# A nanobody against a DUF1566 domain protein from Cytophagales

A phenylalanine, set on a strand just after a glycine, was the most distinctive residue of this site, a broad aromatic surface for a binder to lean on. It belonged to a DUF1566 domain-containing protein from Cytophagales, and the binder was a nanobody of 118 residues. Everything said here about structure and binding comes from computed predictions, with nothing measured.

Target sequence: MEIGDAYQGGIIAYILQDVDPGYVAGETHGIITALEDQGFAAWGCFEGLIVGTSTAIGTGAANTIAIVNSCAEAGIAAKLCDDLVIVEYDDWYLPSKDELNKLYLNSEAIGGFGNYFYWSSSESVDGFAWEQRFNDSGQFTNVKSNASRVRAVRAF

Starting nanobody: EVQLQESGGGLVQAGGSLRLSCAASGSTFPIQEEGWYRQAPGKQREVVAVIESDGTTYYVDSVKGRFTISRDNAKNTVYLQMNSLKPEDTAVYYCNVRFDGPVGTFEWGKGTLVTVSS

Structure prediction before any mutation:
Amino acid sequence: MEIGDAYQGGIIAYILQDVDPGYVAGETHGIITALEDQGFAAWGCFEGLIVGTSTAIGTGAANTIAIVNSCAEAGIAAKLCDDLVIVEYDDWYLPSKDELNKLYLNSEAIGGFGNYFYWSSSESVDGFAWEQRFNDSGQFTNVKSNASRVRAVRAF
Amino acid sequence: EVQLQESGGGLVQAGGSLRLSCAASGSTFPIQEEGWYRQAPGKQREVVAVIESDGTTYYVDSVKGRFTISRDNAKNTVYLQMNSLKPEDTAVYYCNVRFDGPVGTFEWGKGTLVTVSS
Repeated sequence: MEIGDAYQGGIIAYILQDVDPGYVAGETHGIITALEDQGFAAWGCFEGLIVGTSTAIGTGAANTIAIVNSCAEAGIAAKLCDDLVIVEYDDWYLPSKDELNKLYLNSEAIGGFGNYFYWSSSESVDGFAWEQRFNDSGQFTNVKSNASRVRAVRAF
Repeated sequence: EVQLQESGGGLVQAGGSLRLSCAASGSTFPIQEEGWYRQAPGKQREVVAVIESDGTTYYVDSVKGRFTISRDNAKNTVYLQMNSLKPEDTAVYYCNVRFDGPVGTFEWGKGTLVTVSS
């Protein structure tokens, strides 16, 4: 089982290491990406509500749920992931800042990424959220109302 | 300092066409993405079309097959060709430019009104 292998509705994008939250010795856990982007979308609800998201590996699923529950805006990045169903898998989420960085580092093995900005599920400050530029690893904040690319992931 | 000026909006009957232009001036930074967004009264601004510097394009489903985004690098201008217009396309249309830099930077145009009558 290696990064880039087809597995459970997607491509293995990252395998947890002993320093990562959720690592269990003797068990293989990680992150699976969808085969293709879900499109471009706003992060959503830029007008003053801090949802209380986290940046660490293992937090993207909870972040996604918190965004969807707090923001009723249609077509937002987290909702595209939350609504996604591929085969039997319906637990897709928008990766946290640190999970998205693992996707970037492994992007050649995973495939299907564009060259520019992808949203994470992690807020930075009021009205802004983290994104990552895939042509040079740059991590930036952007206003929640701007559209960026969305790639759904799930944990295994 | 970059400034964006949209033009080409107006009143048109359903089924008609308009071509929006967004001319950039003062730019000294490489452009990463250009896009058109729209905002109807009482609604949130939504992405309509994006063109990345490598030529890749994206369209929201409601405009696929009807709208075309394109860029003329010599004129530093991005276009939105809007065909088969519908009353639900009525909105203020804004261009947005995302730049290459250490801090994610962008500039919004002032907007151009498109009204599609039935």

Residues are numbered sequentially along each chain, without an antibody numbering scheme. The phenylalanine was the target's Phe40, and the site also took in its aromatic Tyr116, Phe117 and Phe140 and its charged Glu131, Arg133 and Arg149. The nanobody's CDR2 covered Phe40, its CDR1 lay against Tyr116 and Phe117, and its CDR3 reached Glu131 and Arg133, while framework residues met the target's Glu73 and Ala147. A script chose the replacements, and each variant was built on and compared with the template, meaning the best design up to that point.

## The Phe140 edge and the Asn115 loop

V103A, in CDR3, left predicted binding essentially unchanged. The binder's Val103 had only grazed the target's Phe140, and alanine did the same, so the extra methyl groups of valine apparently contributed little. A hydrogen bond appeared between the binder's Gln32 and the target's Arg133 without a net benefit, and the template stayed as it was.

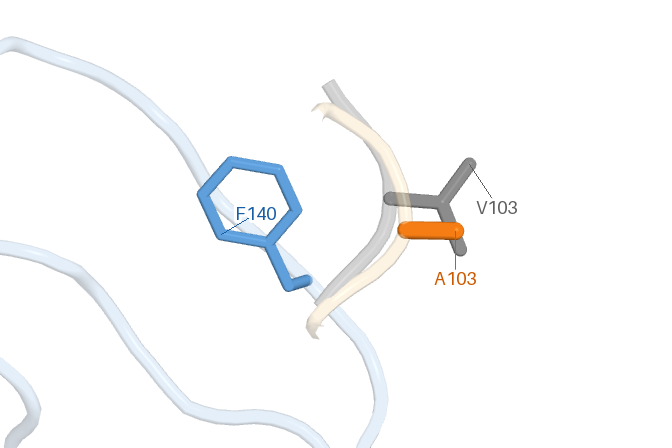
V103A beside the target's Phe140, with the old side chain in gray, the new one in orange and target residues in blue. These views use one predicted model apiece and draw its polar contacts as dashes; the discussion ignores those that don't recur across predictions.

With D54S, in CDR2, the nanobody was predicted to bind far more weakly. Its Asp54 had made a hydrogen bond to the target's Asn115, and with serine there the complex could no longer be modelled reliably. Serine can form hydrogen bonds too, but it is shorter and uncharged, so the reach or charge of the carboxylate probably mattered.

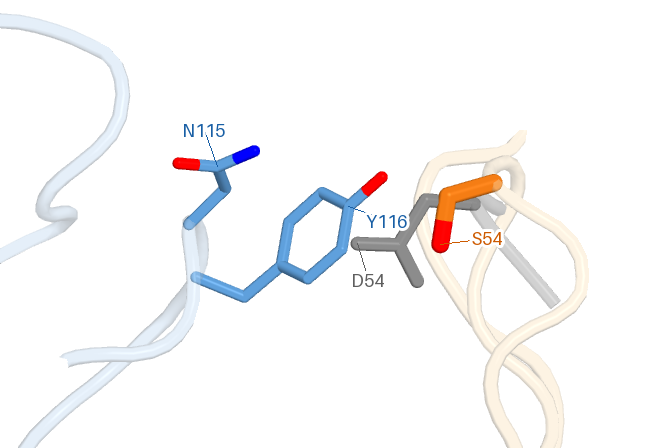
D54S with the target's Asn115 and Tyr116.

The CDR3 replacement G104I had a positive predicted effect. Gly104, having no side chain, had merely brushed the target's Phe140, whereas isoleucine lay against both Phe117 and Phe140. A branched hydrocarbon is well suited to covering aromatic rings, and burying that surface was the likely source of the gain. The binder's Asp54 also settled against the target's Tyr116. This variant became the template.

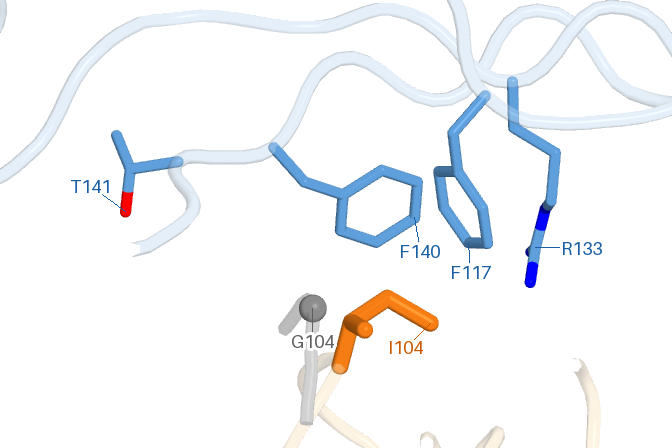
G104I with the target's Phe117, Arg133, Phe140 and Thr141.

A variant combining E33L in CDR1 with I104L in CDR3 was predicted to bind more weakly. The binder's Glu33 had been in marginal contact with the target's Phe40, Phe117 and Ala147, and Leu33 rested more firmly on Phe40. Leu104, however, found no stable partner where isoleucine had covered Phe117 and Phe140.

Elsewhere, the binder's Asp54 lost its contacts with Asn115 and Tyr116, its Asp100 came close to the like charge of the target's Asp136, and its Trp108 met the target's Asn146. The losses seem to have outweighed the new packing, but the blame could not be divided between the replacements. Neither was kept.

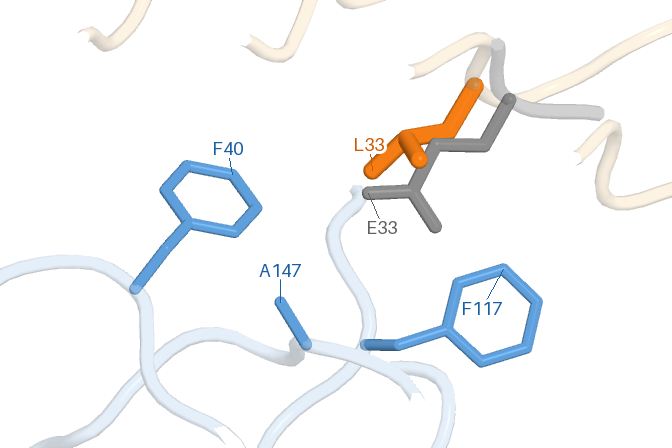
E33L with the target's Phe40, Phe117 and Ala147.

## CDR2 over Phe40 and Arg149

T56S gave a nanobody predicted to bind more tightly, and it was carried forward. Threonine and serine both made only glancing contact with the target's Arg149. The replacement removed a methyl group and preserved the hydroxyl, and the contacts did not explain the gain.

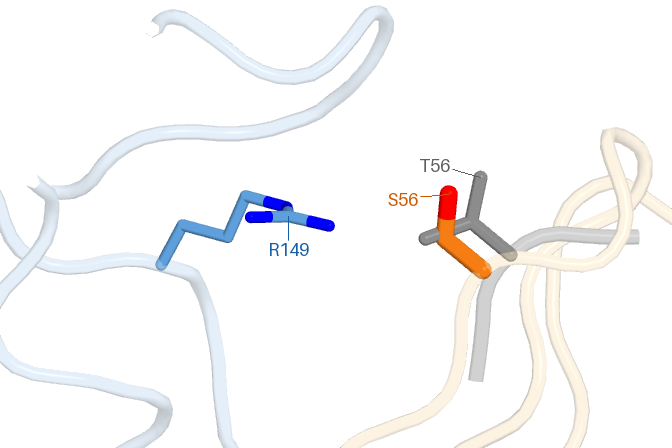
T56S beside the target's Arg149.

The predicted effect of Y58L was strongly negative. In the template, the binder's Tyr58 lay across the target's Gly39 and Phe40 and made a hydrogen bond to the Phe40 backbone. With leucine, no dependable binding arrangement emerged. A glycine leaves a strand's backbone exposed, which suits a flat ring, and leucine offered neither that shape nor a hydrogen-bonding group.

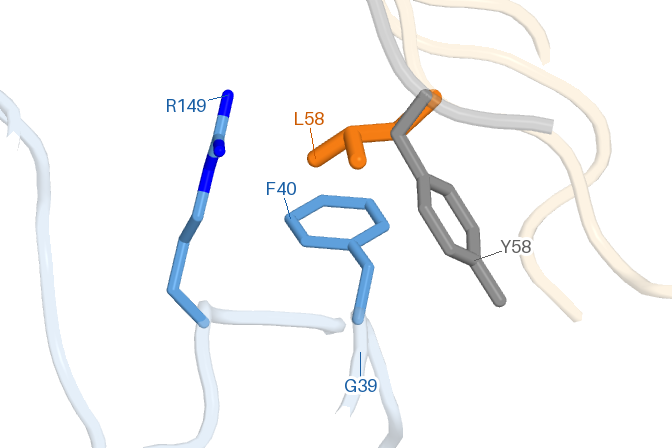
Y58L with the target's Gly39, Phe40 and Arg149.

E52R was predicted to make the nanobody bind much more weakly. The binder's Glu52 had rested against the target's Phe40 and Tyr116 while forming a salt bridge with Arg149. The arginine variant could not be placed on the target with confidence, plausibly because it put a bulkier, positive side chain where a carboxylate had paired with another arginine.

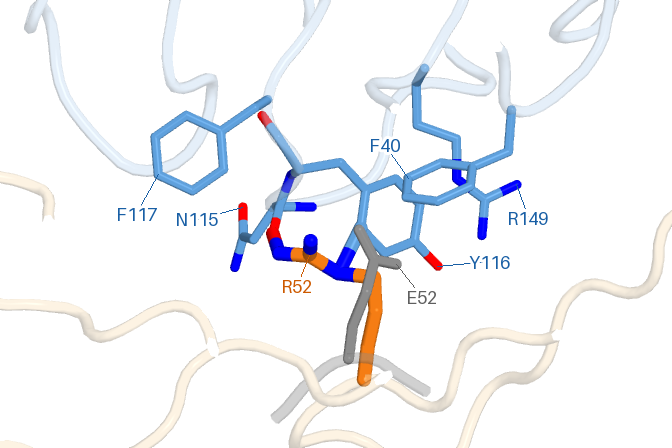
E52R with the target's Phe40, Asn115, Tyr116, Phe117 and Arg149.

E52D, at the same position, also had a large negative predicted effect. Aspartate stayed against the target's Tyr116 but lost both Phe40 and the salt bridge to Arg149. The binder's Gln32 gave up a hydrogen bond to Arg133, which the template had acquired by then, and a new contact between its Trp108 and the target's Asn146 did not compensate. Negative charge alone was evidently insufficient: the extra methylene of glutamate seemed necessary to span the aromatic surface and reach Arg149.

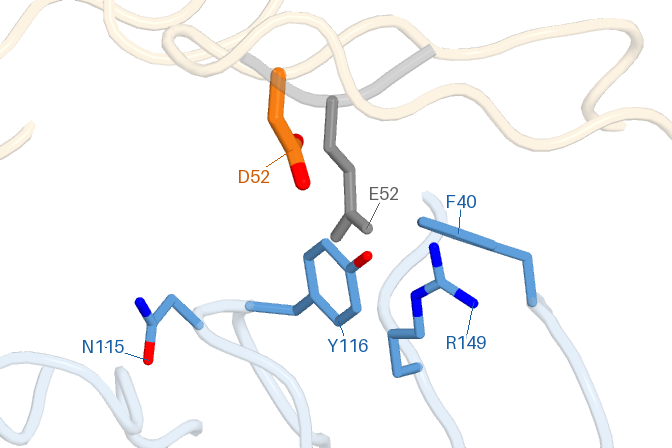
E52D with the target's Phe40, Asn115, Tyr116 and Arg149.

Y58H, together with N96V at the base of CDR3, produced a variant predicted to bind far more weakly. No trustworthy model of the complex was obtained. Histidine is a smaller, more polar ring than tyrosine and may have covered the target's Gly39 and Phe40 poorly. The binder's Asn96 had only skimmed the target's Asn146, but its replacement was never tested alone and could have shared responsibility.

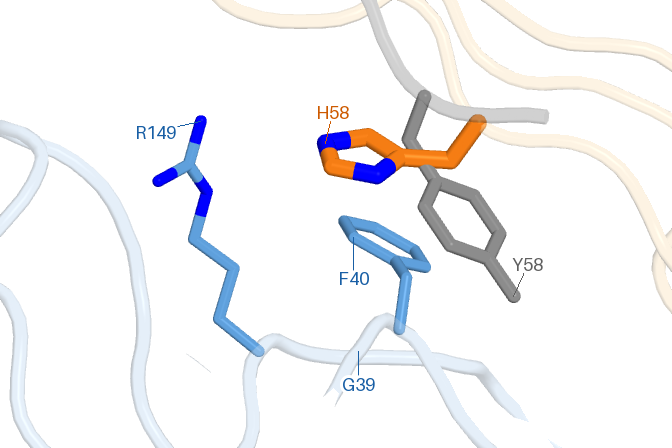
Y58H with the target's Gly39, Phe40 and Arg149.

## Around Phe117 and Glu131

For R98Q, in CDR3, the predicted effect was negative. The binder's Arg98 had laid its long side chain against the target's Phe117 and formed a salt bridge with Glu131. Glutamine did neither, instead making a hydrogen bond to the target's Asn142 and touching Asn146, while the binder's Ile104 also met Asn142. These neutral contacts appeared to be an incomplete substitute for an ion pair backed by aromatic packing.

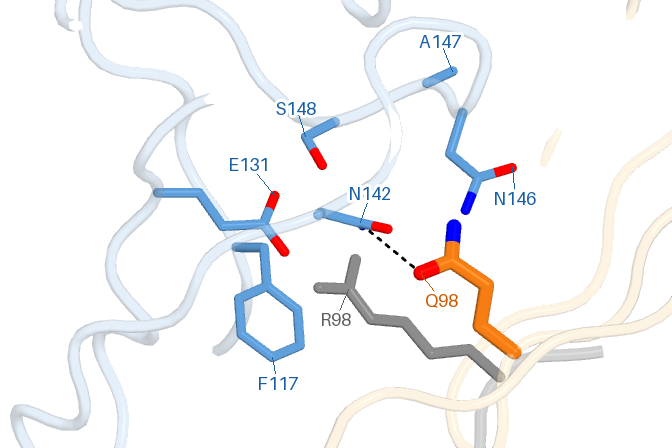
R98Q with the target's Phe117, Glu131, Asn142, Asn146, Ala147 and Ser148.

The I104Y variant was predicted to bind more weakly than the template. Tyrosine kept contact with the target's Phe140 but not with Phe117, whereas isoleucine had bridged the two. Leucine had also lost that bridge, albeit alongside another replacement. The position therefore seemed to reward the compact shape of isoleucine, which branches close to the backbone, more than size or hydrophobicity as such.

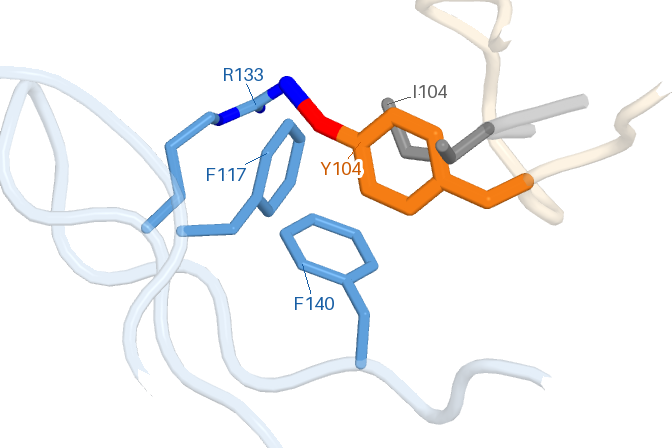
I104Y with the target's Phe117, Arg133 and Phe140.

E33R, in CDR1, had a sharply negative predicted effect. The binder's Glu33 had been only loosely in touch with the target's Phe40, Phe117 and Ala147, yet with arginine the position of the whole nanobody became uncertain. Those light contacts did not account for so large a loss. A long, positive side chain may have been hard to accommodate between the binding surfaces, so a residue with little direct contact was not necessarily free to vary.

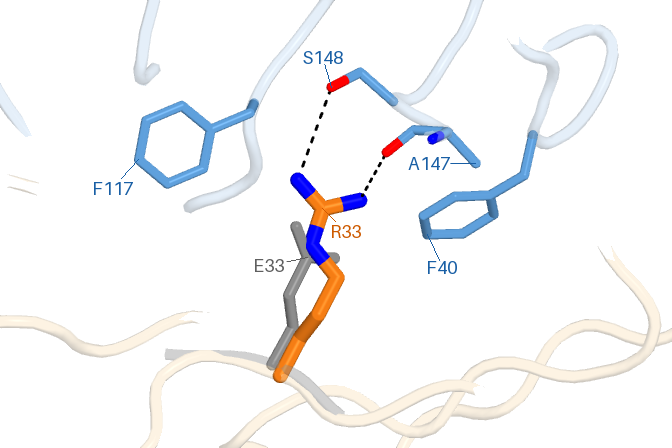
E33R with the target's Phe40, Phe117, Ala147 and Ser148.

With R98E, the binder was predicted to bind much more weakly. The modelling no longer gave a convincing complex in place of the one in which Arg98 met the target's Phe117 and Glu131. Glutamate would presumably have faced the like charge of Glu131. The series at this position fitted a simple electrostatic reading, with the positive residue best, the neutral one poorer and the negative one poorest.

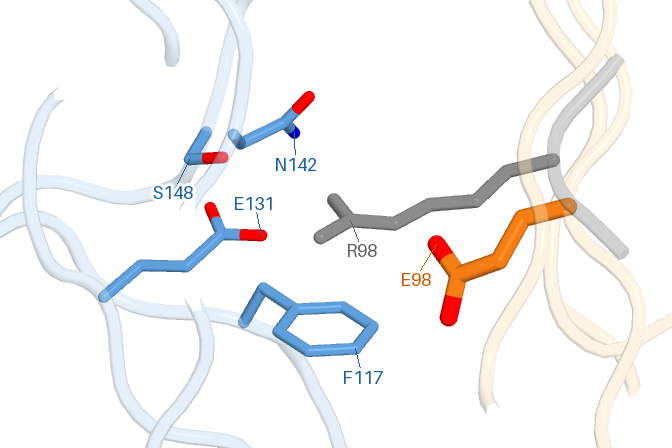
R98E with the target's Phe117, Glu131, Asn142 and Ser148.

## The Gly39–Phe40 strand and its neighbours

Y58P brought a large negative predicted effect. The ring contact of the binder's Tyr58 with the target's Gly39 and Phe40, and its hydrogen bond to the backbone, gave way to a complex too uncertain to interpret. Proline could supply neither interaction. It also restricts the main chain and lacks an amide hydrogen, so it may have disturbed the nanobody's own strand.

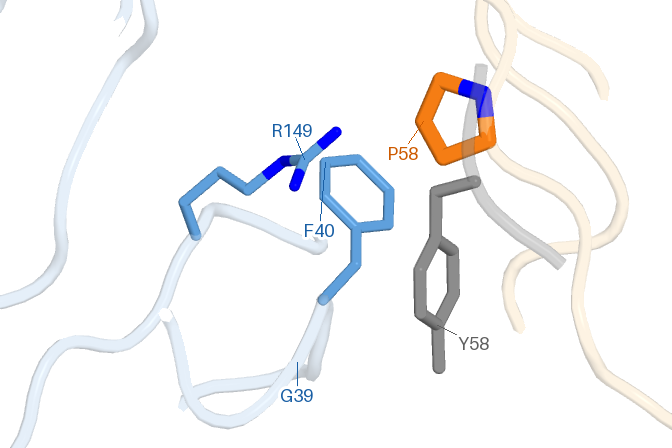
Y58P with the target's Gly39, Phe40 and Arg149.

Q32N, in CDR1, was predicted to make the nanobody bind more tightly. Like the glutamine before it, Asn32 sat against the target's Tyr116 and Phe117 and made a hydrogen bond to Arg133. Since the partners were the same, the contacts did not explain the difference, although a shorter amide might hold them with less loss of freedom. This variant became the new template.

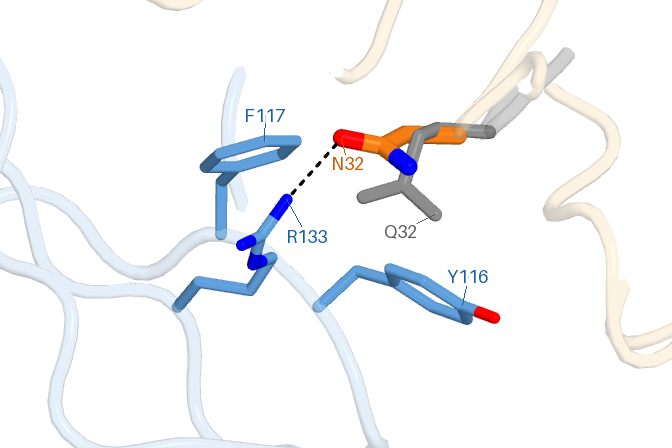
Q32N with the target's Tyr116, Phe117 and Arg133.

The predicted effect of Y58F was negative. Phenylalanine still lay against the target's Phe40, but it lost the Gly39 contact and, lacking the hydroxyl, the backbone hydrogen bond. Across the interface, the binder's Ile104 came away from Phe117 and Phe140, while its Trp108 gained packing and a hydrogen bond with the target's Asn146, suggesting that the whole nanobody had shifted. The penalty was milder than with leucine or proline, consistent with a ring doing part of the job.

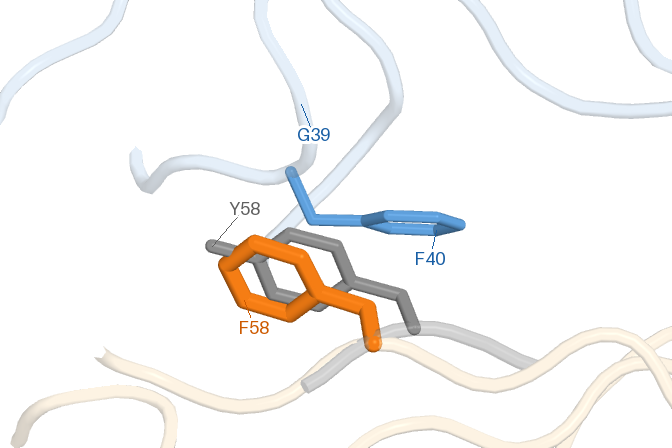
Y58F with the target's Gly39 and Phe40.

V50F, in CDR2, yielded a design predicted to bind far more weakly. The binder's Val50 had sat directly against the target's Phe40, and the phenylalanine variant had no well-defined placement on the target. Aromatic rings often pair favorably, but valine probably filled the available space already, leaving a larger side chain to push the surfaces apart.

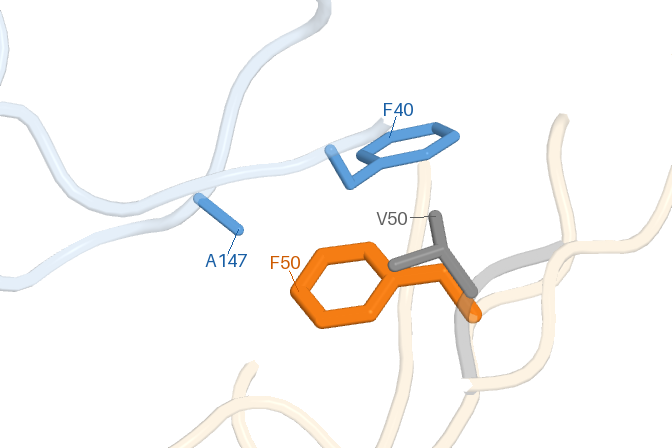
V50F with the target's Phe40 and Ala147.

Y58W in CDR2, combined with F106S in CDR3, had a positive predicted effect. Trp58 covered both Gly39 and Phe40 of the target without tyrosine's backbone hydrogen bond, so that bond was apparently dispensable in this setting. At position 106, phenylalanine had lain against the target's Val143, whereas serine made a hydrogen bond to Asn146.

The binder's Gln44 also gained a hydrogen bond to the backbone of the target's Ala74, and its Arg98 met Asn142, while its Asn32 left Tyr116. Either the broader ring or the new polar contact could have helped, and no variant separated them. Both replacements were kept.

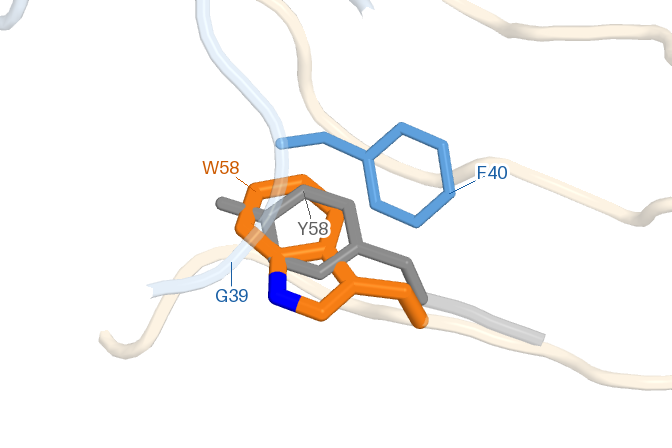
Y58W with the target's Gly39 and Phe40.

## What the target wants from a binder

That variant was the best design overall. It carried Q32N, T56S, Y58W, G104I and F106S, had a confidently modelled interface, and was predicted to bind far more tightly than the starting nanobody.

Final nanobody: EVQLQESGGGLVQAGGSLRLSCAASGSTFPINEEGWYRQAPGKQREVVAVIESDGSTWYVDSVKGRFTISRDNAKNTVYLQMNSLKPEDTAVYYCNVRFDGPVITSEWGKGTLVTVSS

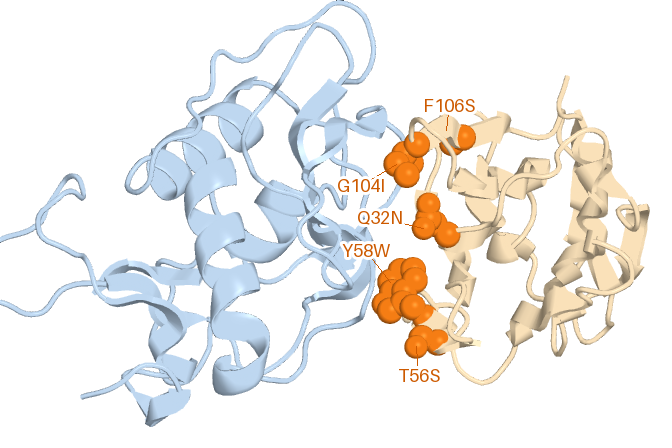
The whole final complex, with the target in pale blue, the binder in pale orange and the side chains that differ from the start as orange spheres.

The predictions favored aromatic surfaces covered by side chains of closely matched shape. The target's Phe40 was best served by a small valine at binder position 50 and a large ring at 58, tyrosine or tryptophan, that also reached Gly39. Its Phe117 and Phe140 were best bridged by isoleucine at 104.

Around that packing, the predictions favored charged groups of the right sign and length: the binder's Glu52 for the target's Arg149, Arg98 for Glu131, and Asp54 for a hydrogen bond to Asn115. Asparagine at 32 and serine at 56 were preferred for less obvious reasons, and serine at 106 was supported only in company with Trp58. The binder's Asp100 paired with the target's Arg133, and its Tyr37, Gln44 and Val47 supplied framework contacts, though none of these was varied.

The changes to avoid, by the same predictions, were reversing the charge at binder positions 33, 52 or 98, shortening the acid at 52, removing the charge at 54 or 98, adding bulk at 50 or a large ring at 104, and giving 58 a side chain unable to cover both Gly39 and Phe40.